Interviewer: The target is an endonuclease domain-containing protein from Phenylobacterium sp.: MTEPEVMLWSRLRRRLPDEPVFRRQHPVGVYILDFFCPTARLAVEIDGHLHGEDAQRAHDERRDRWLVSQSLVVQRITASSVFEDVDEIADGLRILAASLAGQKP

The starting binder is a nanobody, numbered sequentially along its chain: QVQLVESGGGLVQAGGSLRLSCAASGFKSRSYIMYWYRQAPGKEREWVAAIFWVLDYKEYADSVKGRFTISRDNAKNTVYLQMNSLKPEDTAVYYCYVLQRSHYWGQGTQVTVSA

Predicted complex (target, then binder):
Amino acid sequence: MTEPEVMLWSRLRRRLPDEPVFRRQHPVGVYILDFFCPTARLAVEIDGHLHGEDAQRAHDERRDRWLVSQSLVVQRITASSVFEDVDEIADGLRILAASLAGQKP
Amino acid sequence: QVQLVESGGGLVQAGGSLRLSCAASGFKSRSYIMYWYRQAPGKEREWVAAIFWVLDYKEYADSVKGRFTISRDNAKNTVYLQMNSLKPEDTAVYYCYVLQRSHYWGQGTQVTVSA
């Protein structure tokens, strides 16, 4: 796992009662997701490559379309945002996972 | 103290547009979802749209998809709801809402769409 993946996993691995559970390195079809929350059907990808690379962007778009076709919500997160404030990212993902699992207030 | 203040409501003819604003202050963390809800007279309050502060995620109720757009301006700490192709059934009081540690509701802004 890359450094930002290690940082984020250290926050997401916690298992609390009634909170969504995240898994790491989760296979779906030919892809391996950085993180996955089954109850929310939430796929999380940390993007460390440079923004603006057309070939990589096209590949990511095909991957995201395929994941969406499997009823997954895809969250692509930059490595820089993880370095900036991993706790905010982790809290945001937990809140999103709860919302997707049908917990709209 | 957390505060949510809506603005931008008014009277508009069917097919018209309005932009609602929700100014937020007093939050300690950016890890929250901002929601728009609406309530028409005699009906239950219903969810309309949601936007995350720190994630790239927006969601819409089926009844407004393609007509409404939620967005935010981080510098102004404000969330917007752009409402296009308005219909009389969109008439309601619109509220912004945040659940972080507690429930926070704005005061509401009236939207009236005339036939």

Designer: Every structure and binding outcome here comes from computation, not measurement.

Interviewer: What is the expected outcome of Y57I relative to the starting design?

Designer: Binding is likely impaired. The binder's Tyr57, in CDR2, rests against a hydrophobic patch formed by the target's Val73, Leu96 and Leu100. With isoleucine, no reliable pose emerges. A shorter, branched side chain may be unable to span the patch. The starting design remains the template, meaning the best design so far, on which each variant is built.

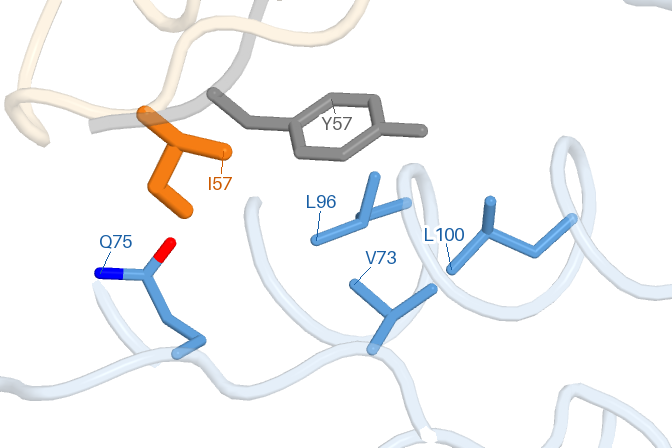
Y57I beside target Val73, Gln75, Leu96 and Leu100, with the old side chain gray, the new one orange and target residues blue. Only one of the repeated predictions is pictured each time, with dashes for its possible hydrogen bonds; the text counts only contacts that most of the models share.

Interviewer: Give me a call on K58T: keep, cut, or indifferent?

Designer: Indifferent; predicted binding is flat. Neither lysine nor threonine at this CDR2 position steadily touches the target. Elsewhere, the backbone of binder Arg30 loses its hydrogen bond to target Glu88, at no evident cost. The template retains Lys58.

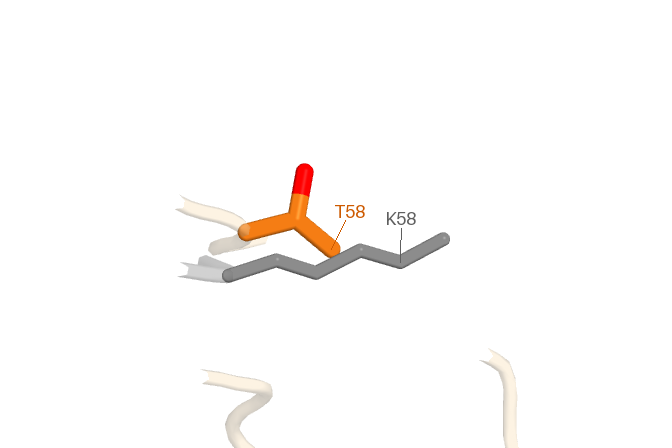
K58T, with no target residue close enough to draw.

Interviewer: True or false: Y57F would cost the binder some binding.

Designer: False; binding is predicted to hold. Phenylalanine covers the target's Val73, Leu96 and Leu100 as tyrosine does, suggesting that the ring matters and the hydroxyl is dispensable. With nothing gained, Tyr57 stays.

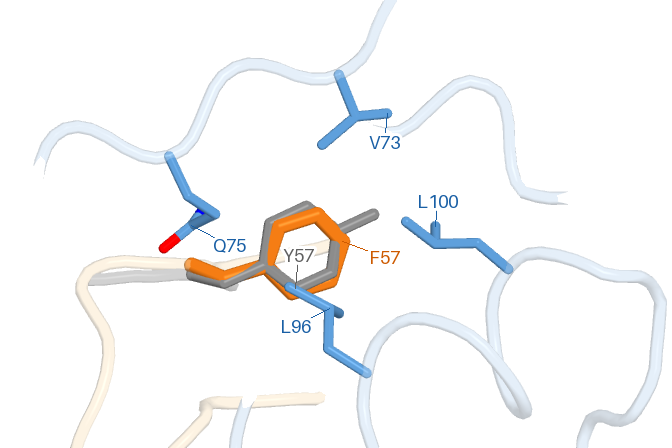
Y57F beside target Val73, Gln75, Leu96 and Leu100.

Interviewer: Claim: the Y57M variant binds better than the template. Agree or disagree?

Designer: Disagree; it is predicted to bind worse, and its placement becomes uncertain. Methionine is hydrophobic but flexible, and lacks a broad, flat face. Taken with isoleucine and phenylalanine, this suggests that the patch around target Leu96 prefers an aromatic partner here.

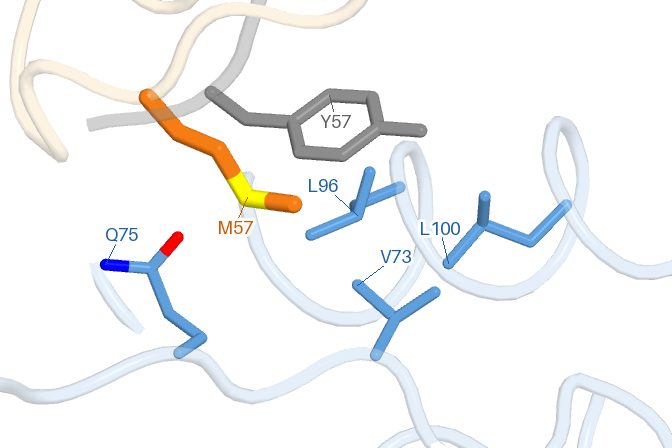
Y57M beside target Val73, Gln75, Leu96 and Leu100.

Interviewer: How is Y97R expected to compare with the template?

Designer: Likely impaired. Binder Tyr97, at the base of CDR3, lies against Pro105 at the end of the target chain, whereas the arginine variant has no dependable pose. Aromatic rings stack well on proline, and a flexible, charged side chain probably makes a poorer seat for it.

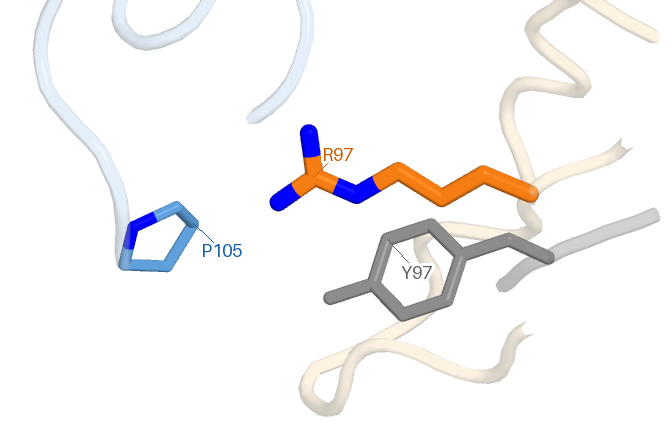
Y97R beside target Pro105.

Interviewer: Keep, cut, or indifferent on L99F?

Designer: Indifferent; modelled binding hardly moves. Binder Leu99, in CDR3, only grazes target Pro105, and phenylalanine makes no lasting contact. The extra ring apparently finds nothing to stack on, so Leu99 stays.

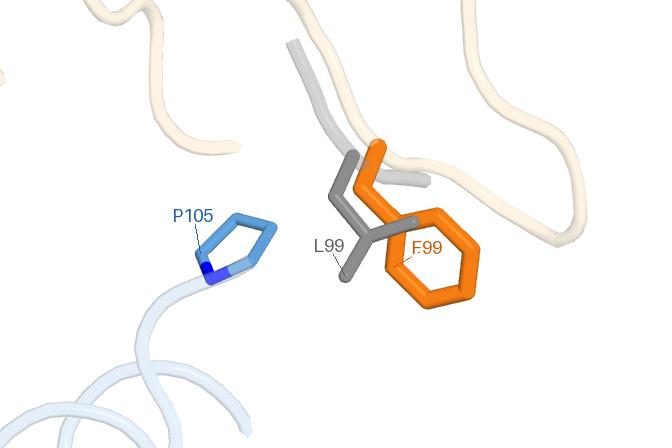
L99F beside target Pro105.

Interviewer: True or false: D56S would weaken binding.

Designer: False; expected binding is about the same. Binder Asp56, in CDR2, hydrogen-bonds through its backbone to target Gln75, while serine just brushes that residue. The carboxylate seems to contribute little, and the template is unchanged.

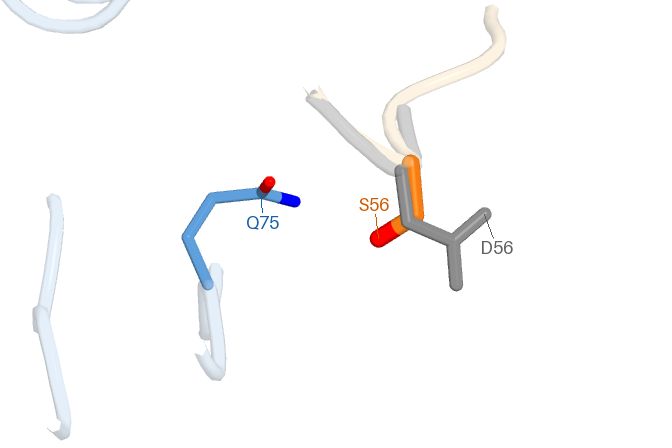
D56S beside target Gln75.

Interviewer: Claim: R30T makes a better binder than the template. Agree or disagree?

Designer: Disagree; computed binding is worse. Binder Arg30, in CDR1, forms a salt bridge with Glu88 on a target helix and also hydrogen-bonds to it through the binder's backbone. The threonine variant cannot be placed with confidence, perhaps because it lacks arginine's reach and charge.

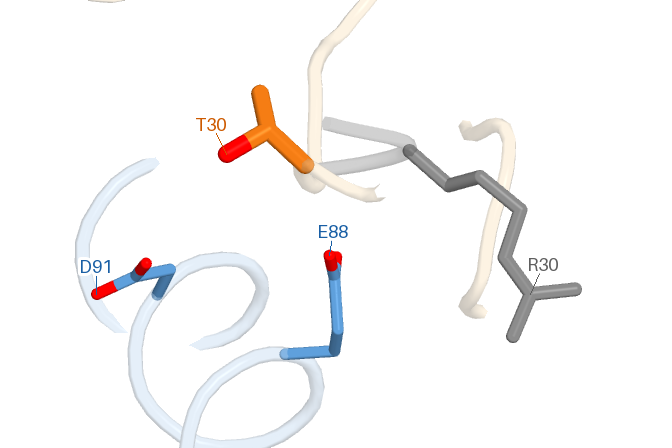
R30T beside target Glu88 and Asp91.

Interviewer: What is the expected outcome of S31A?

Designer: Likely improved, so it enters the template. Binder Ser31, in CDR1, hydrogen-bonds to the backbone of target Glu88 and sits against Asp91. Alanine gives up that bond and retains the Asp91 contact. The contacts alone don't explain the gain, though a methyl group may be easier to bury against the helix than a hydroxyl.

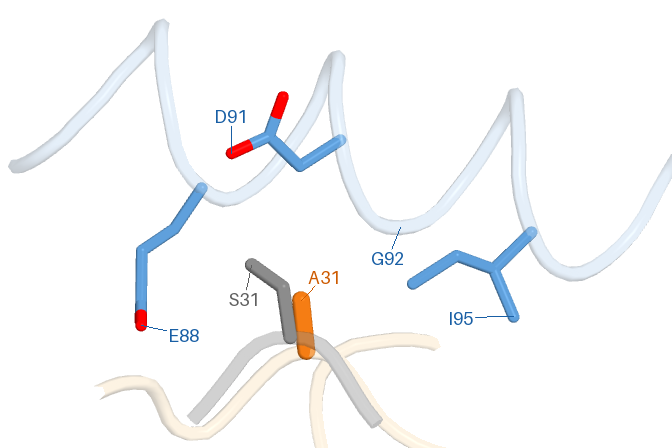
S31A beside target Glu88, Asp91, Gly92 and Ile95.

Interviewer: Your call on F52N: keep, cut, or indifferent?

Designer: Keep; predicted binding improves. Binder Phe52, in CDR2, lies across the target's Gly92, Ile95 and Leu96. Asparagine trades that for a hydrogen bond to the backbone of Gly92. Glycine leaves the helix backbone accessible, which may suit a small polar partner. Nearby, binder Leu55 gains contact with target Gln75, while binder Asp56 loses its bond to it. The template now carries S31A+F52N.

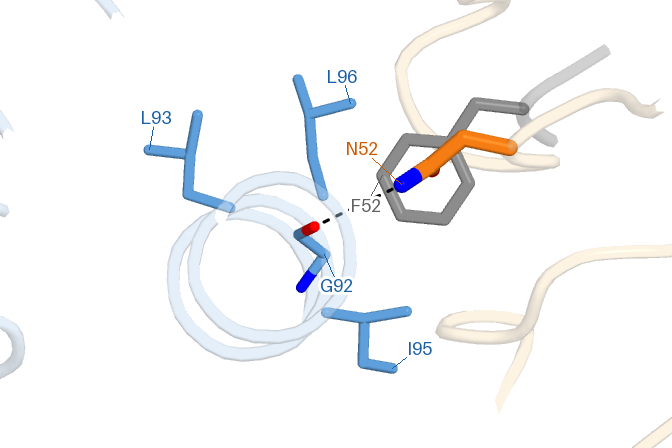
F52N beside target Gly92, Leu93, Ile95 and Leu96.

Interviewer: True or false: L55S would cost some binding.

Designer: True, and the predicted loss is large. Binder Leu55, in CDR2, nestles between Gln75 and Ile77 on a target strand and Gly92, Leu93 and Leu96 on the helix, with its backbone hydrogen-bonded to Gln75. Serine merely skims target Val73 and Val74, and the pose shifts.

Binder Arg30 loses its backbone bond to target Glu88, Ala31 leaves target Asp91, and Ile33 slides from target Ile95 to Leu96. New hydrogen bonds from binder Asn52 and Tyr57, to target Gln75 and Ser99 respectively, don't compensate. Leucine appears to be a hydrophobic anchor.

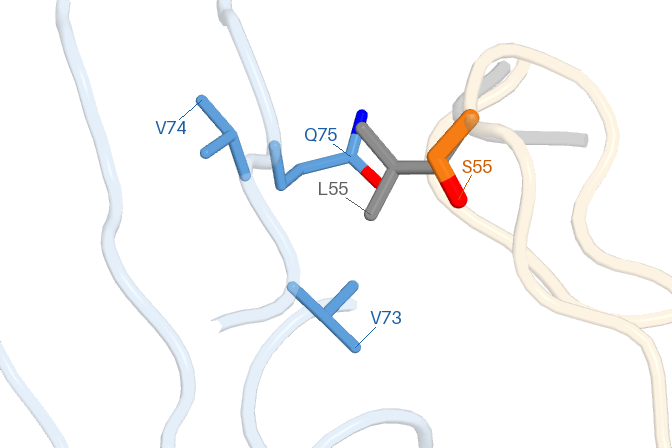
L55S beside target Val73, Val74 and Gln75, with the old binder laid onto the new pose.

Interviewer: Claim: the R30Y variant binds better than the template. Agree or disagree?

Designer: Disagree; it is predicted to bind far worse. Binder Arg30 has its salt bridge and backbone bond to target Glu88, while tyrosine leaves no convincing pose. A rigid, neutral ring is presumably a poor match for this acidic part of the helix.

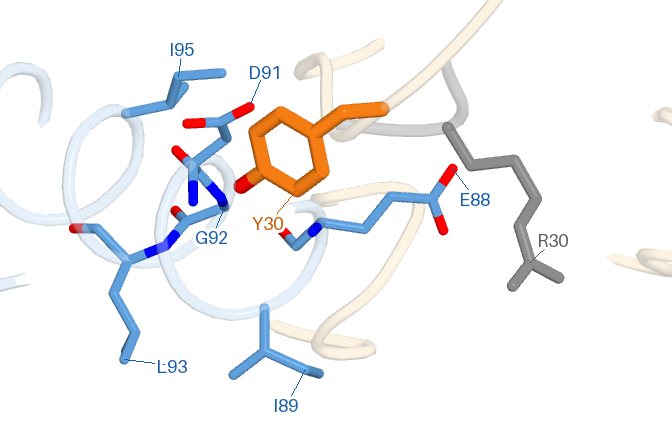
R30Y laid onto the earlier design's pose, near target residues including Glu88, Asp91 and Ile95.

Interviewer: How is M34L expected to compare with the template?

Designer: Likely improved. Neither side chain at this CDR1 position makes steady contact with the target, so the contacts offer no explanation. This position usually faces a nanobody's core, and leucine might support the loop better. The template becomes S31A+M34L+F52N.

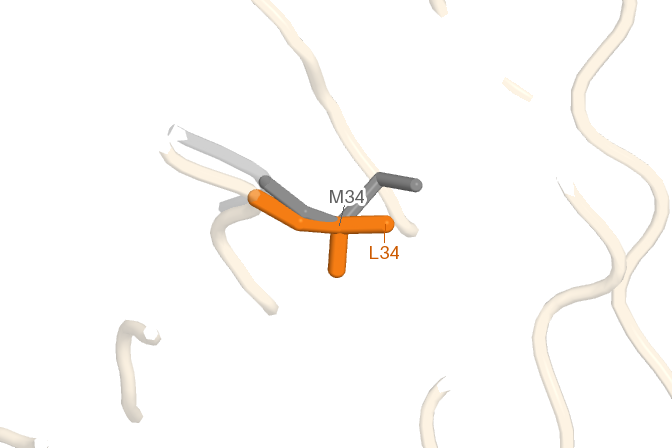
M34L, with no target residue close enough to draw.

Interviewer: Keep, cut, or indifferent on L55F?

Designer: Cut; modelled binding worsens sharply. Phenylalanine still meets the target's Gln75, Ile77, Gly92 and Leu93, but loses leucine's contact with Leu96 and its backbone bond to Gln75. Binder Asn52 also loses its bond to target Gly92, although binder Glu59 gains one to target Ser99. With serine faring badly too, this site seems to select for shape as well as hydrophobicity.

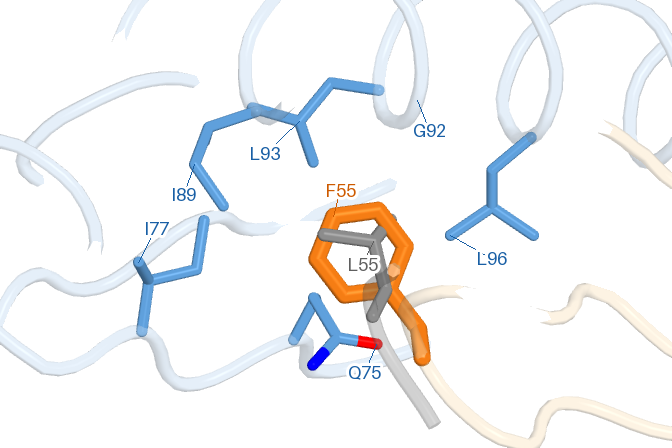
L55F beside target Gln75, Ile77, Ile89, Gly92, Leu93 and Leu96.

Interviewer: True or false: K28T would cost some binding.

Designer: False; predicted binding is retained. Neither residue at this CDR1 position engages the target consistently, so the charge seems unimportant here. The template keeps Lys28.

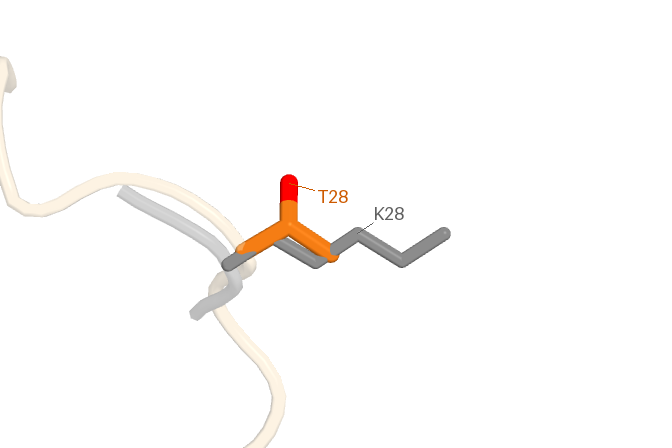
K28T, with no target residue close enough to draw.

Interviewer: Claim: S102G improves on the template. Agree or disagree?

Designer: Disagree; it is expected to bind worse. Neither serine nor glycine at this CDR3 position has a steady target contact, yet binder Tyr57 loses touch with target Leu100. Glycine may loosen the loop, with indirect effects on how the binder sits.

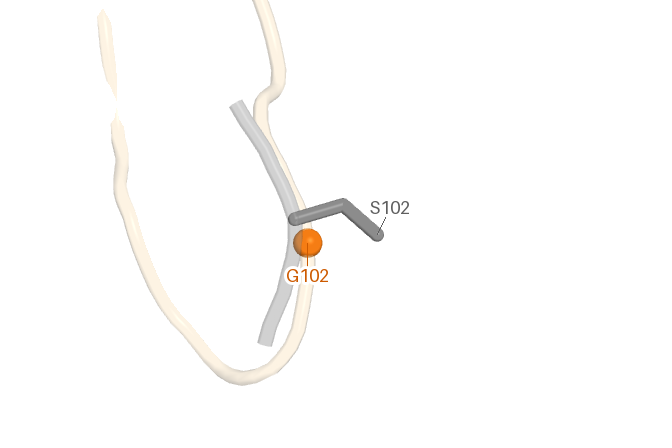
S102G, with no target residue close enough to draw.

Interviewer: What is the expected outcome of R30Y on the template that now includes M34L?

Designer: Likely impaired, and severely, again without a trustworthy pose. In this template, binder Arg30 shows only its backbone bond to target Glu88, so losing a salt bridge cannot be the whole explanation. Arginine's flexibility or its general attraction to the acidic surface may also matter.

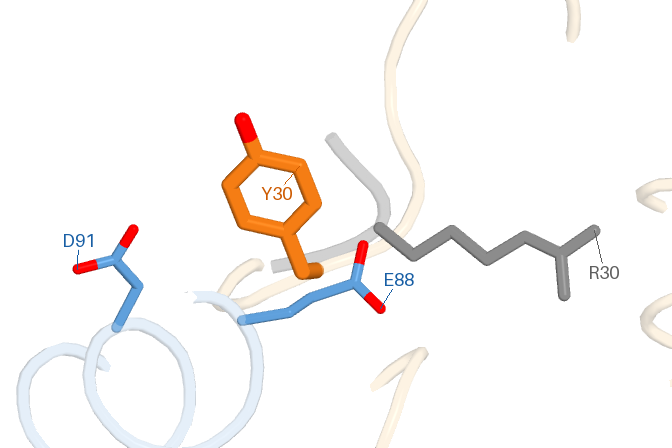
R30Y laid onto the earlier design's pose, beside target Glu88 and Asp91.

Interviewer: Give me a call on A31I: keep, cut, or indifferent?

Designer: Cut; predicted binding falls steeply. Binder Ala31 tucks against target Asp91, while the isoleucine variant has no well-defined placement. There is probably too little room beside the helix for a branched side chain.

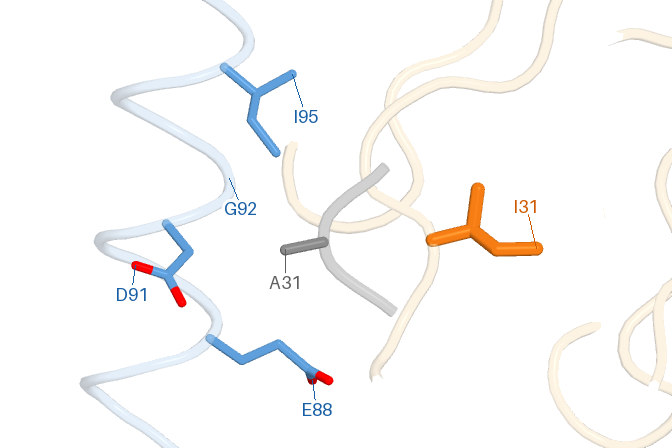
A31I laid onto the earlier design's pose, beside target Glu88, Asp91, Gly92 and Ile95.

Interviewer: Which design is best overall?

Designer: The one carrying S31A+M34L+F52N. It is predicted to bind far better than the starting design, though its modelled interface is only moderately confident. Its sequence is: QVQLVESGGGLVQAGGSLRLSCAASGFKSRAYILYWYRQAPGKEREWVAAINWVLDYKEYADSVKGRFTISRDNAKNTVYLQMNSLKPEDTAVYYCYVLQRSHYWGQGTQVTVSA

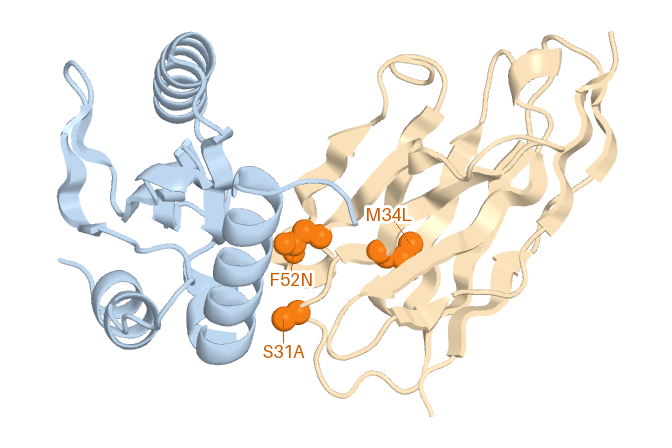
The whole final complex, with the target pale blue, the binder pale orange and the side chains changed by S31A+M34L+F52N as orange spheres.

Interviewer: What does this target want from a binder?

Designer: The predictions favor a closely fitted CDR2 against the target's helix and neighboring strand. That means leucine at binder position 55, an aromatic ring at 57 over target Val73, Leu96 and Leu100, and asparagine at 52 to reach the backbone of target Gly92. In CDR1, they favor arginine at 30 near target Glu88, a small alanine at 31 against target Asp91, and leucine at 34, which probably acts indirectly.

At the target's tail, binder Tyr35, Tyr37 and Tyr97 meet Pro105, while binder Trp47 and Glu59 meet Lys104. Of those, only Tyr97 has a variant supporting its importance.

The predictions argue against serine or phenylalanine at binder position 55, losing the ring at 57 or 97, threonine or tyrosine at 30, bulk at 31, and glycine at 102. The replacements at 28, 56, 58 and 99 make little computed difference.